Which changes help a nanobody grip a CARD domain? A walk through one design run

A tryptophan near the end of this target's chain is the residue to notice first: it sits in a helix among leucines and alanines, and two phenylalanines from the start of the chain lie in the same patch. The target is a CARD domain-containing protein from Clupeocephala, a large group of bony fishes, and CARD domains are small helical bundles that typically bind other proteins. The binder is a nanobody. Every structure and outcome here is a computer estimate based on predicted interfaces; nothing has been measured in the lab.

Target sequence: FNAKFVDNHRANLIQKVSMVMAITERLGEMVHPETYSNIQAKKTNQDKLRVLYSTLQSGGLRVKAAFYDALETHEPDLLADWASRLG

Starting nanobody: QVQLVESGGGLVQAGGSLRLSCAASGFTVSSSFMAWYRQAPGKEREWVAAIGSRGGTKRYADSVKGRFTISRDNAKNTVYLQMNSLKPEDTAVYYCNVLMDSEDDLLKAYWGQGTQVTVSA

Numbering runs sequentially along each chain as shown, so it will not match standard antibody schemes. The tryptophan is Trp82, and its neighbours include Phe1, Phe5, Leu79 and Leu86. Polar and charged residues border them: Asn2, Lys4, Asn8 and His9 on one side, Asp69, Glu72 and Arg26 elsewhere. The starting design has no pose reliable enough to describe, so the first contacts can't be read. Each design below is made from the best design so far.

1. The first change is L99G, in CDR3. What Leu99 touches is unknown, because the starting pose can't be trusted. It swaps a greasy side chain for none at all. Predicted affinity falls, so Leu99 stays. The new pose is no more reliable, but losing a hydrophobic side chain opposite a largely hydrophobic patch is a plausible cause.

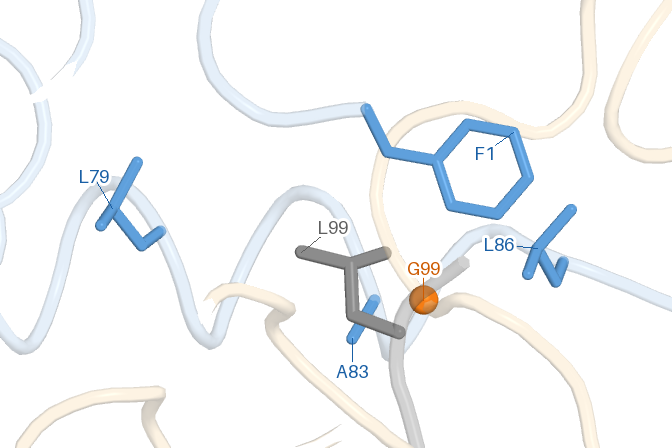
Close-up of L99G, with the old side chain in gray, the new residue in orange and the target's Phe1, Leu79, Ala83 and Leu86 in blue. These views use one predicted model apiece and draw its polar contacts as dashes; some don't hold up in repeat predictions, and the text doesn't count them.

2. Next comes G52Y/L107N, pairing a large aromatic in CDR2 with a polar residue in CDR3. The old contacts of Gly52 and Leu107 are still unreadable. This design comes out behind in the prediction, and neither change is kept. Again there is no dependable pose. Asparagine is a poor substitute for leucine near greasy residues, but the pair can't be separated here.

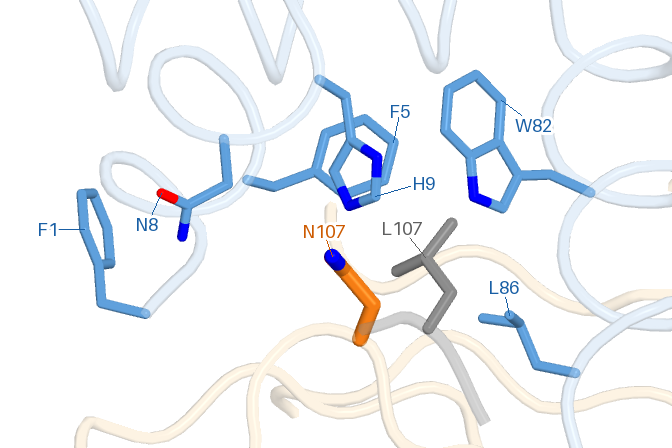
Close-up of L107N, with the target's Phe1, Phe5, Asn8, His9, Trp82 and Leu86.

3. R59S replaces a long, positively charged side chain in CDR2 with a small polar one. Arg59's own contacts can't be read. The modelled interaction gets stronger, and Ser59 is carried forward. A usable pose now appears, with Ser59 resting against the target's Pro76. A small side chain probably suits a spot beside proline better than a bulky charged one.

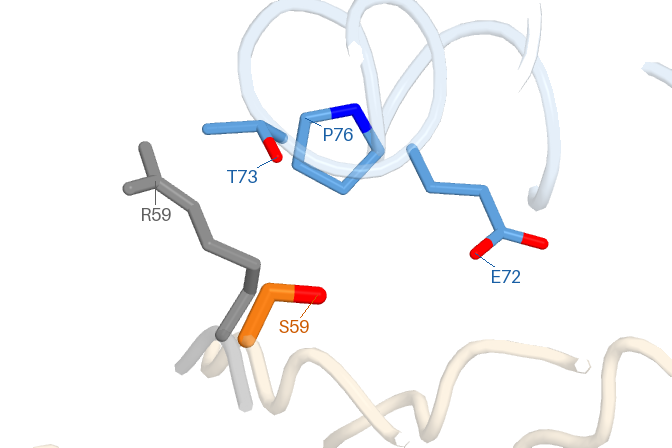
Close-up of R59S, with the target's Glu72, Thr73 and Pro76.

4. G52Y returns, this time with L99F. In the best design so far, Gly52 only grazes the target's Glu72, while Leu99 lies against Ala83. Predicted affinity falls sharply, and both changes are dropped. The pose is lost too, so no new contacts can be named. Two bulky aromatics may be more than the space allows, though the design doesn't show which one matters.

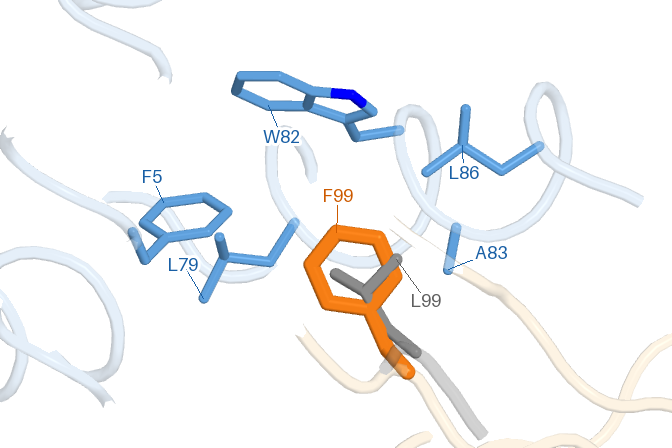
Close-up of L99F, with the target's Phe5, Leu79, Trp82, Ala83 and Leu86.

5. S53Y/D105V/L107F touches both loops. Ser53 hydrogen-bonds to Glu72 through both its backbone and its side chain. Asp105 forms a salt bridge with Lys4 and rests on Asn8. Leu107 nestles among Phe1, Phe5, His9, Trp82 and Leu86. The modelled interaction gets weaker, and the best design so far stands. No reliable pose remains. Valine can't form a salt bridge, which may contribute, but the three changes can't be told apart.

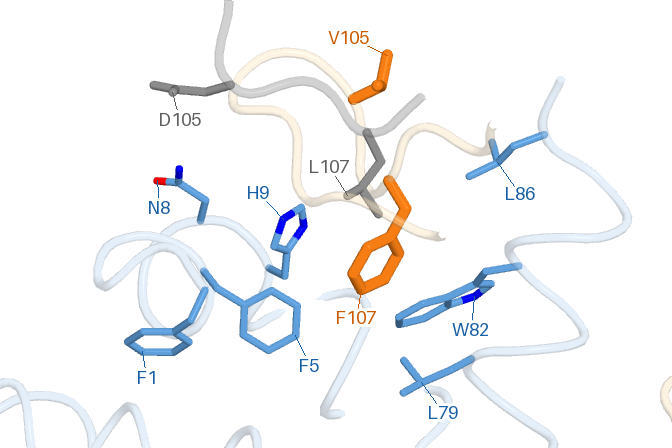
Close-up of L107F and D105V, with the target's Phe1, Phe5, Asn8, His9, Leu79, Trp82 and Leu86.

6. F33I/G52K alters CDR1 and CDR2. Phe33 lies against Glu72, Leu79 and Ala80; Gly52 makes only a faint contact with Glu72. The design lands far behind in the prediction, and both old residues stay. The pose can't be trusted, so the new contacts are unknown. Isoleucine is greasy but has no aromatic ring, a likely handicap, although lysine at 52 could share the blame.

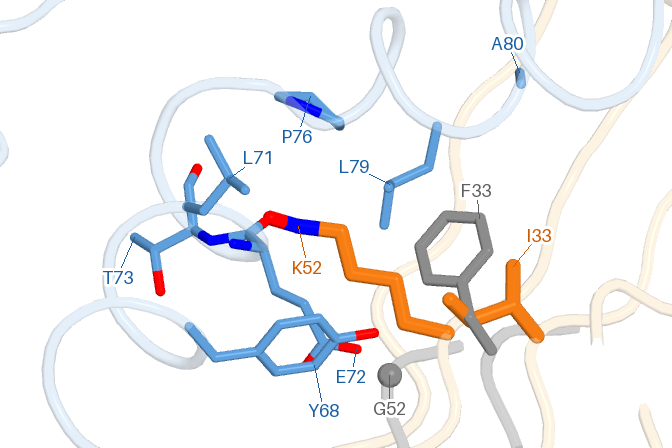
Close-up of F33I and G52K, with the target's Tyr68, Leu71, Glu72, Thr73, Pro76, Leu79 and Ala80.

7. E103D shortens an acidic side chain in CDR3 while keeping its charge. Glu103 has no lasting contact with the target. Predicted affinity stays where it was, and Glu103 is retained. Asp103 finds no lasting contact either, which fits a conservative swap at a position doing little in this pose.

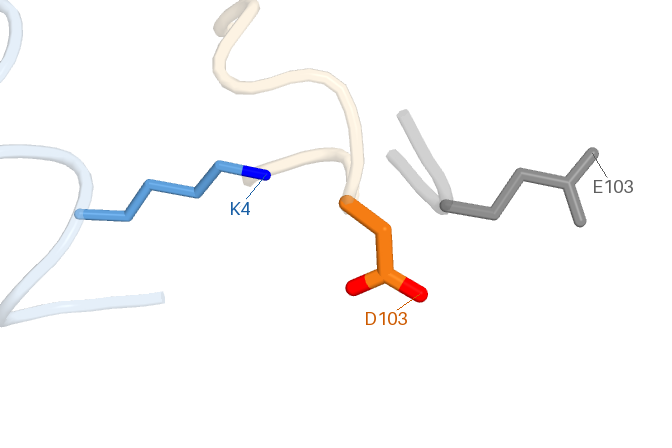
Close-up of E103D, with the old binder laid onto the new pose and the target's Lys4.

8. G52S/L106D adds a small hydroxyl in CDR2 and trades a greasy residue for an acid in CDR3. Gly52 just brushes Glu72, and Leu106 has no steady contact. Predicted affinity rises, and both changes are carried forward. Ser52 still only brushes Glu72. Asp106 now hydrogen-bonds to Asn8 and His9, bonds to Asn2 through its backbone, and rests on Phe5 and Asn8. Leu107 loses His9 and Leu86, while Phe33 gains Pro76. An acid among polar neighbours is a sensible reason for the gain, but Ser52 was not tested apart.

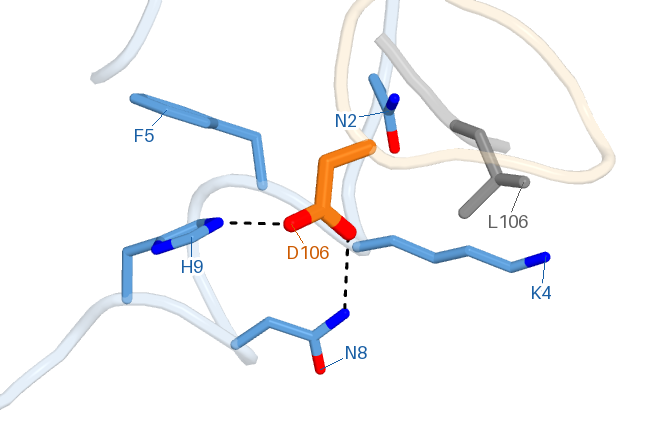
Close-up of L106D, with the old binder laid onto the new pose and the target's Asn2, Lys4, Phe5, Asn8 and His9.

9. E103D comes up again on this new background, where Glu103 now hydrogen-bonds to Lys4 through its backbone. The prediction shows no real difference, so Glu103 remains. Asp103 has only a light contact with Lys4, while neighbouring Ser102 picks up a backbone hydrogen bond to Asn2. One bond gone and another gained next door may explain the tie.

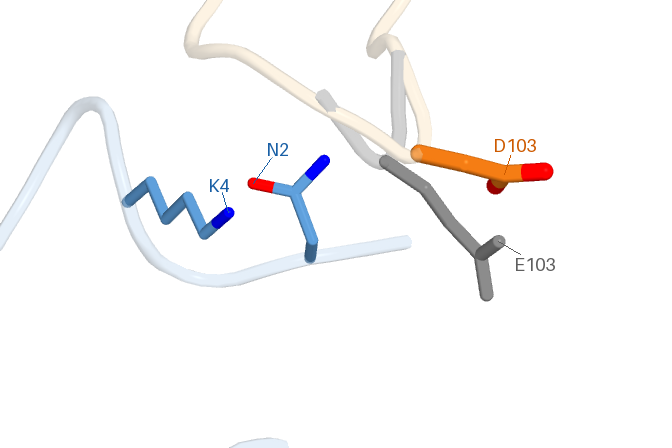
Close-up of E103D, with the target's Asn2 and Lys4.

10. G55R puts a long, positive side chain in CDR2, where Gly55 touches nothing steadily. The design comes out ahead in the prediction, and Arg55 is carried forward. Its own contact doesn't explain why: it sits near the target's Arg26, and like charges repel. Elsewhere, Asp105 regains its salt bridge with Lys4 and Ala109 meets Leu86, while Asp106 moves off Phe5. Those CDR3 shifts may account for part of the gain.

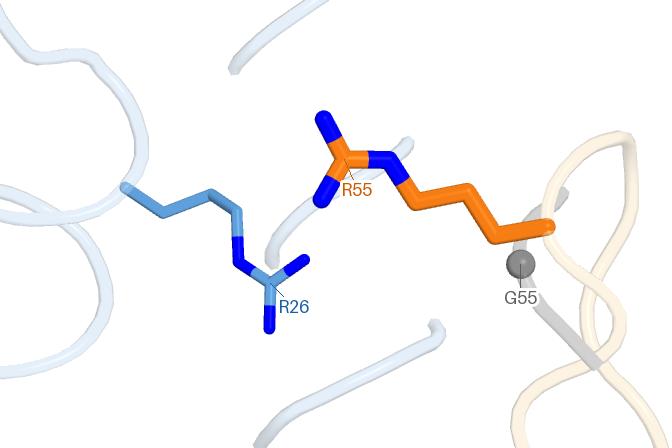
Close-up of G55R, with the target's Arg26.

11. F33V/S53Y trims the CDR1 aromatic and enlarges a CDR2 serine. Phe33 rests on Glu72, Pro76 and Leu79, and Ser53 holds Glu72 with backbone and side-chain hydrogen bonds. The modelled interaction gets much weaker, and neither change is kept. With no credible pose, the new contacts are unknown. Valine is smaller and lacks a ring, so lost hydrophobic contact is likely, but the tyrosine may also hurt.

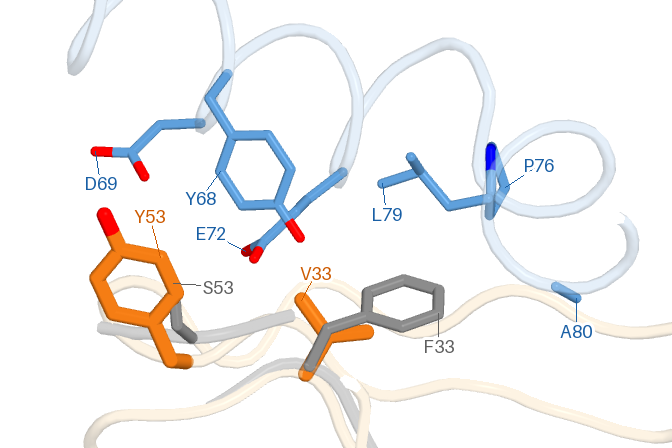
Close-up of S53Y and F33V, with the variant laid onto the earlier design's pose and the target's Tyr68, Asp69, Glu72, Pro76, Leu79 and Ala80.

12. T57S/D101V/D105G removes two acids from CDR3. Thr57 rests on the target's Thr73. Asp101 lies against Phe1 and Asn2, and its side chain hydrogen-bonds to Asn2's backbone. Asp105 has its salt bridge with Lys4. Predicted affinity climbs, and all three changes are carried forward. Ser57 now meets Thr73 only lightly. Val101 sits against Phe1, Phe5 and Tyr68, and Gly105 hydrogen-bonds to His9 through its backbone. Leu107 reaches Trp82 but leaves Tyr68. A greasy valine among aromatics is the most natural explanation, though the changes were not tested separately.

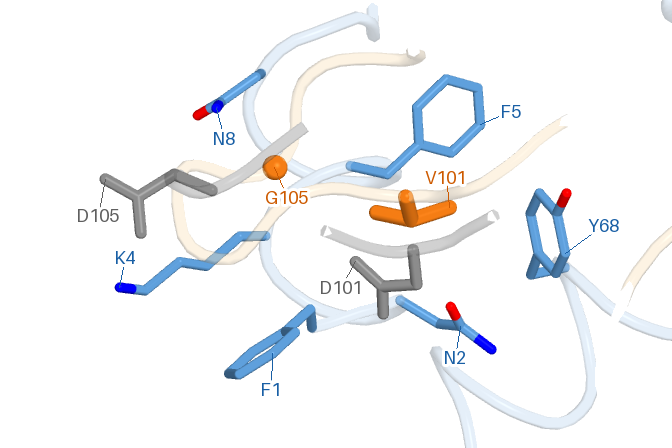
Close-up of D101V and D105G, with the target's Phe1, Asn2, Lys4, Phe5, Asn8 and Tyr68.

13. S102Y/A109V enlarges two CDR3 residues. Ser102 grazes Phe1, while Ala109 rests on Ala83 and Leu86. The design comes out behind in the prediction, so both old residues stay. Tyr102 merely grazes Asn2, and Val109 keeps the same neighbours as the alanine. Glu103 trades Phe1 for a backbone hydrogen bond to Asn2, and Leu107 gains Leu86. These contacts don't explain the loss.

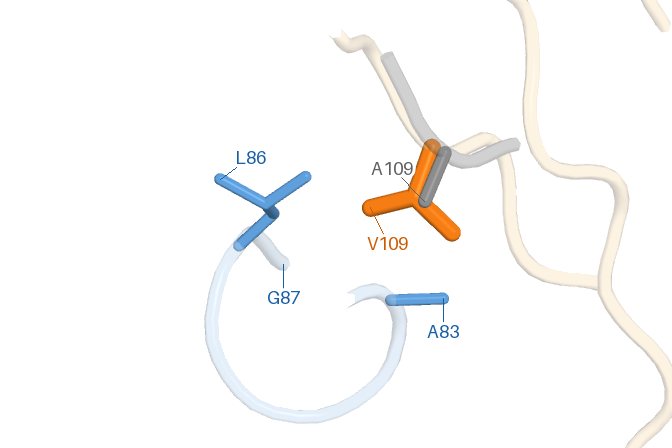
Close-up of A109V, with the target's Ala83, Leu86 and Gly87.

14. S31N/E103D pairs a CDR1 change with the familiar acid swap. Ser31 has no steady contact; Glu103 lies against Phe1 and hydrogen-bonds to Lys4 through its backbone. The modelled interaction gets stronger, and both changes are carried forward. Asn31 still touches nothing steadily, while Asp103 now makes a backbone hydrogen bond to Asn2. E103D alone made no difference on earlier backgrounds, so the gain may come from Asn31, the pairing or the altered loop; the contacts don't settle it.

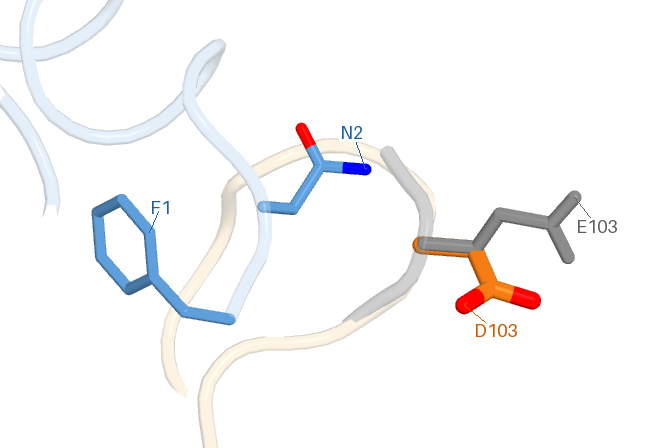
Close-up of E103D, with the target's Phe1 and Asn2.

15. V101F tests a larger greasy residue in CDR3, where Val101 rests on Phe1, Asn2, Phe5 and Tyr68. Predicted affinity drops, and Val101 stays. Phe101 keeps Phe5 and Tyr68 but leaves Phe1 and Asn2. The backbone hydrogen bonds from Asp103 to Asn2, Asp104 to Asn8 and Gly105 to His9 also vanish, although Gly105 gains one with Phe5's backbone. The extra bulk probably disturbs the loop.

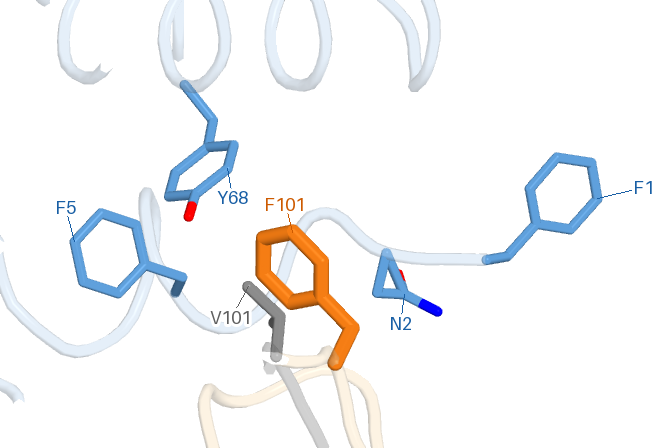
Close-up of V101F, with the target's Phe1, Asn2, Phe5 and Tyr68.

16. L107V makes a greasy residue slightly smaller. Leu107 lies against Phe5 and Trp82. The modelled interaction gets weaker, so the leucine is kept. Val107 still meets both and adds Leu86, so its own contacts don't explain the result. Nearby, Val101 leaves Phe1 and Asp106 loses its hydrogen bond to His9. The smaller side chain may simply fill the space less well.

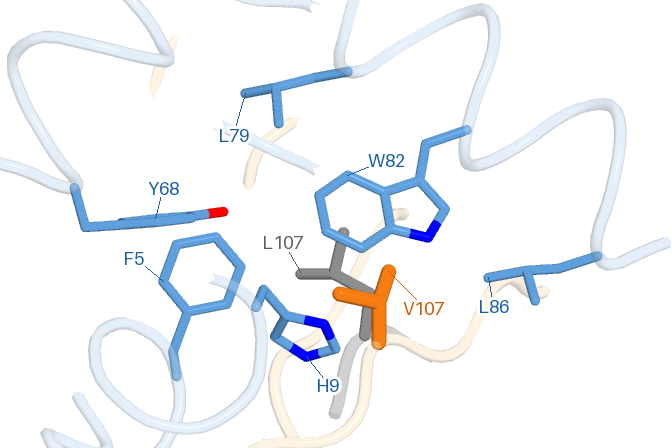
Close-up of L107V, with the target's Phe5, His9, Tyr68, Leu79, Trp82 and Leu86.

17. S52L/G105N enlarges one residue in each of CDR2 and CDR3. Ser52 rests on Glu72, and Gly105 hydrogen-bonds to His9 through its backbone. Predicted affinity falls a long way, and neither change is kept. Leu52 still lies against Glu72, a poor partner for a greasy side chain. Asn105 only skims Phe1, Lys4 and Phe5, its bond to His9 gone. Val101 also leaves Phe5 and Tyr68. Added bulk at 105 may disturb the loop, but the two changes can't be separated.

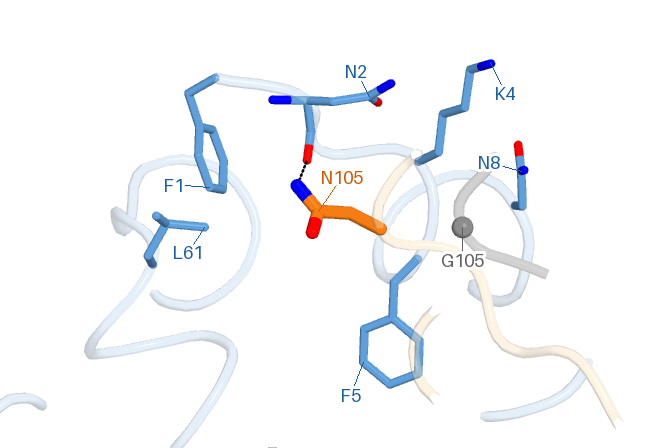
Close-up of G105N, with the target's Phe1, Asn2, Lys4, Phe5, Asn8 and Leu61.

18. F33V now stands alone. Phe33 lies against Glu72, Pro76 and Leu79. The design ends up far behind in the prediction, and Phe33 stays. No dependable pose survives to show what Val33 touches. With no partner change to blame, the loss belongs to this position, most likely because valine is smaller and has no aromatic ring.

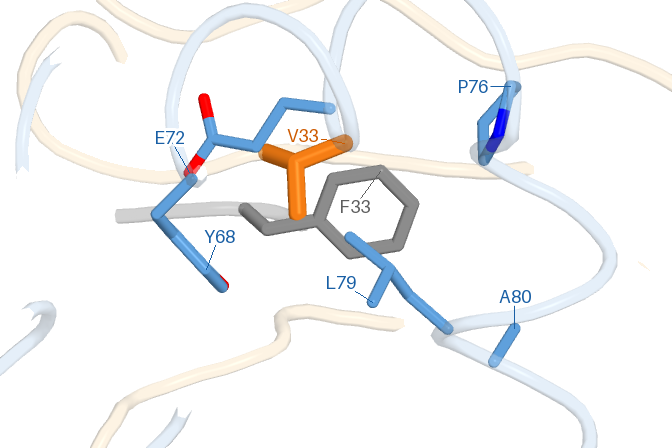
Close-up of F33V, with the target's Tyr68, Glu72, Pro76, Leu79 and Ala80.

19. S53K/L99F/G105Q changes both loops. Ser53 has its paired hydrogen bonds to Glu72, Leu99 rests on Leu79 and Ala83, and Gly105 bonds to His9 through its backbone. Predicted affinity falls steeply, and none of the changes is kept. Lys53 forms a salt bridge with Asp69 but gives up Glu72. Phe99 adds Ala80, and Gln105 gains Lys4 and Asn8 while keeping His9. Yet Asp103, Asp104 and Asp106 lose their hydrogen bonds to Asn2, Asn8 and His9. The new contacts apparently don't make up for those losses, and no single change can be blamed.

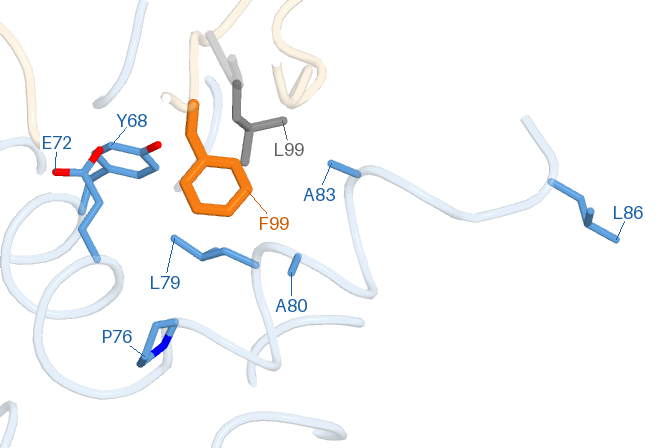
Close-up of L99F, with the target's Tyr68, Glu72, Pro76, Leu79, Ala80, Ala83 and Leu86.

The overall best is therefore the design that introduced S31N/E103D, built on the earlier carried changes. It is predicted to bind far better than the starting nanobody, with a confident modelled interface.

Final nanobody: QVQLVESGGGLVQAGGSLRLSCAASGFTVSNSFMAWYRQAPGKEREWVAAISSRRGSKSYADSVKGRFTISRDNAKNTVYLQMNSLKPEDTAVYYCNVLMVSDDGDLKAYWGQGTQVTVSA

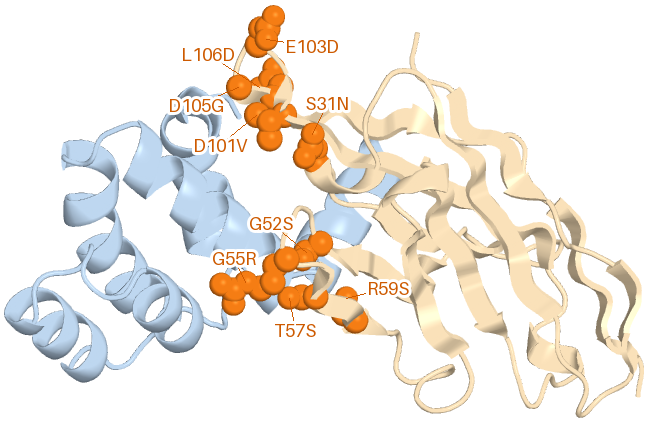
The whole final complex, with the target in pale blue, the binder in pale orange and the side chains that differ from the start as orange spheres.

What does this target want from a binder? The predictions favor a greasy core with small, polar contacts around it. Position 33 wants phenylalanine against Glu72, Pro76 and Leu79; valine alone costs a great deal, and isoleucine fared badly in company. Positions 99 and 107 favor leucine, facing Leu79 and Ala83, and Phe5 and Trp82. Glycine at 99 and valine at 107 each lose on their own, while phenylalanine at either has only failed alongside other changes. Valine suits 101, beside Phe1, Asn2, Phe5 and Tyr68, better than phenylalanine does.

Around that core, the predictions favor serine at 59 near Pro76, and serine at 53 to hydrogen-bond with Glu72. Serine at 52, aspartate at 106 and glycine at 105 belong to winning combinations, so their separate value is less certain. Asp106 reaches His9, and Gly105 does so through its backbone. The Lys4 salt bridge looks dispensable, since the design that gave it up for Gly105 still gained. Arg55 helps in the prediction despite sitting near Arg26, for reasons the contacts leave open.

As for what to avoid, the predictions count against shrinking the greasy residues at 33, 99 and 107. They also give no support to bulky side chains at 52, 53 or 105, though those were only tried in combination.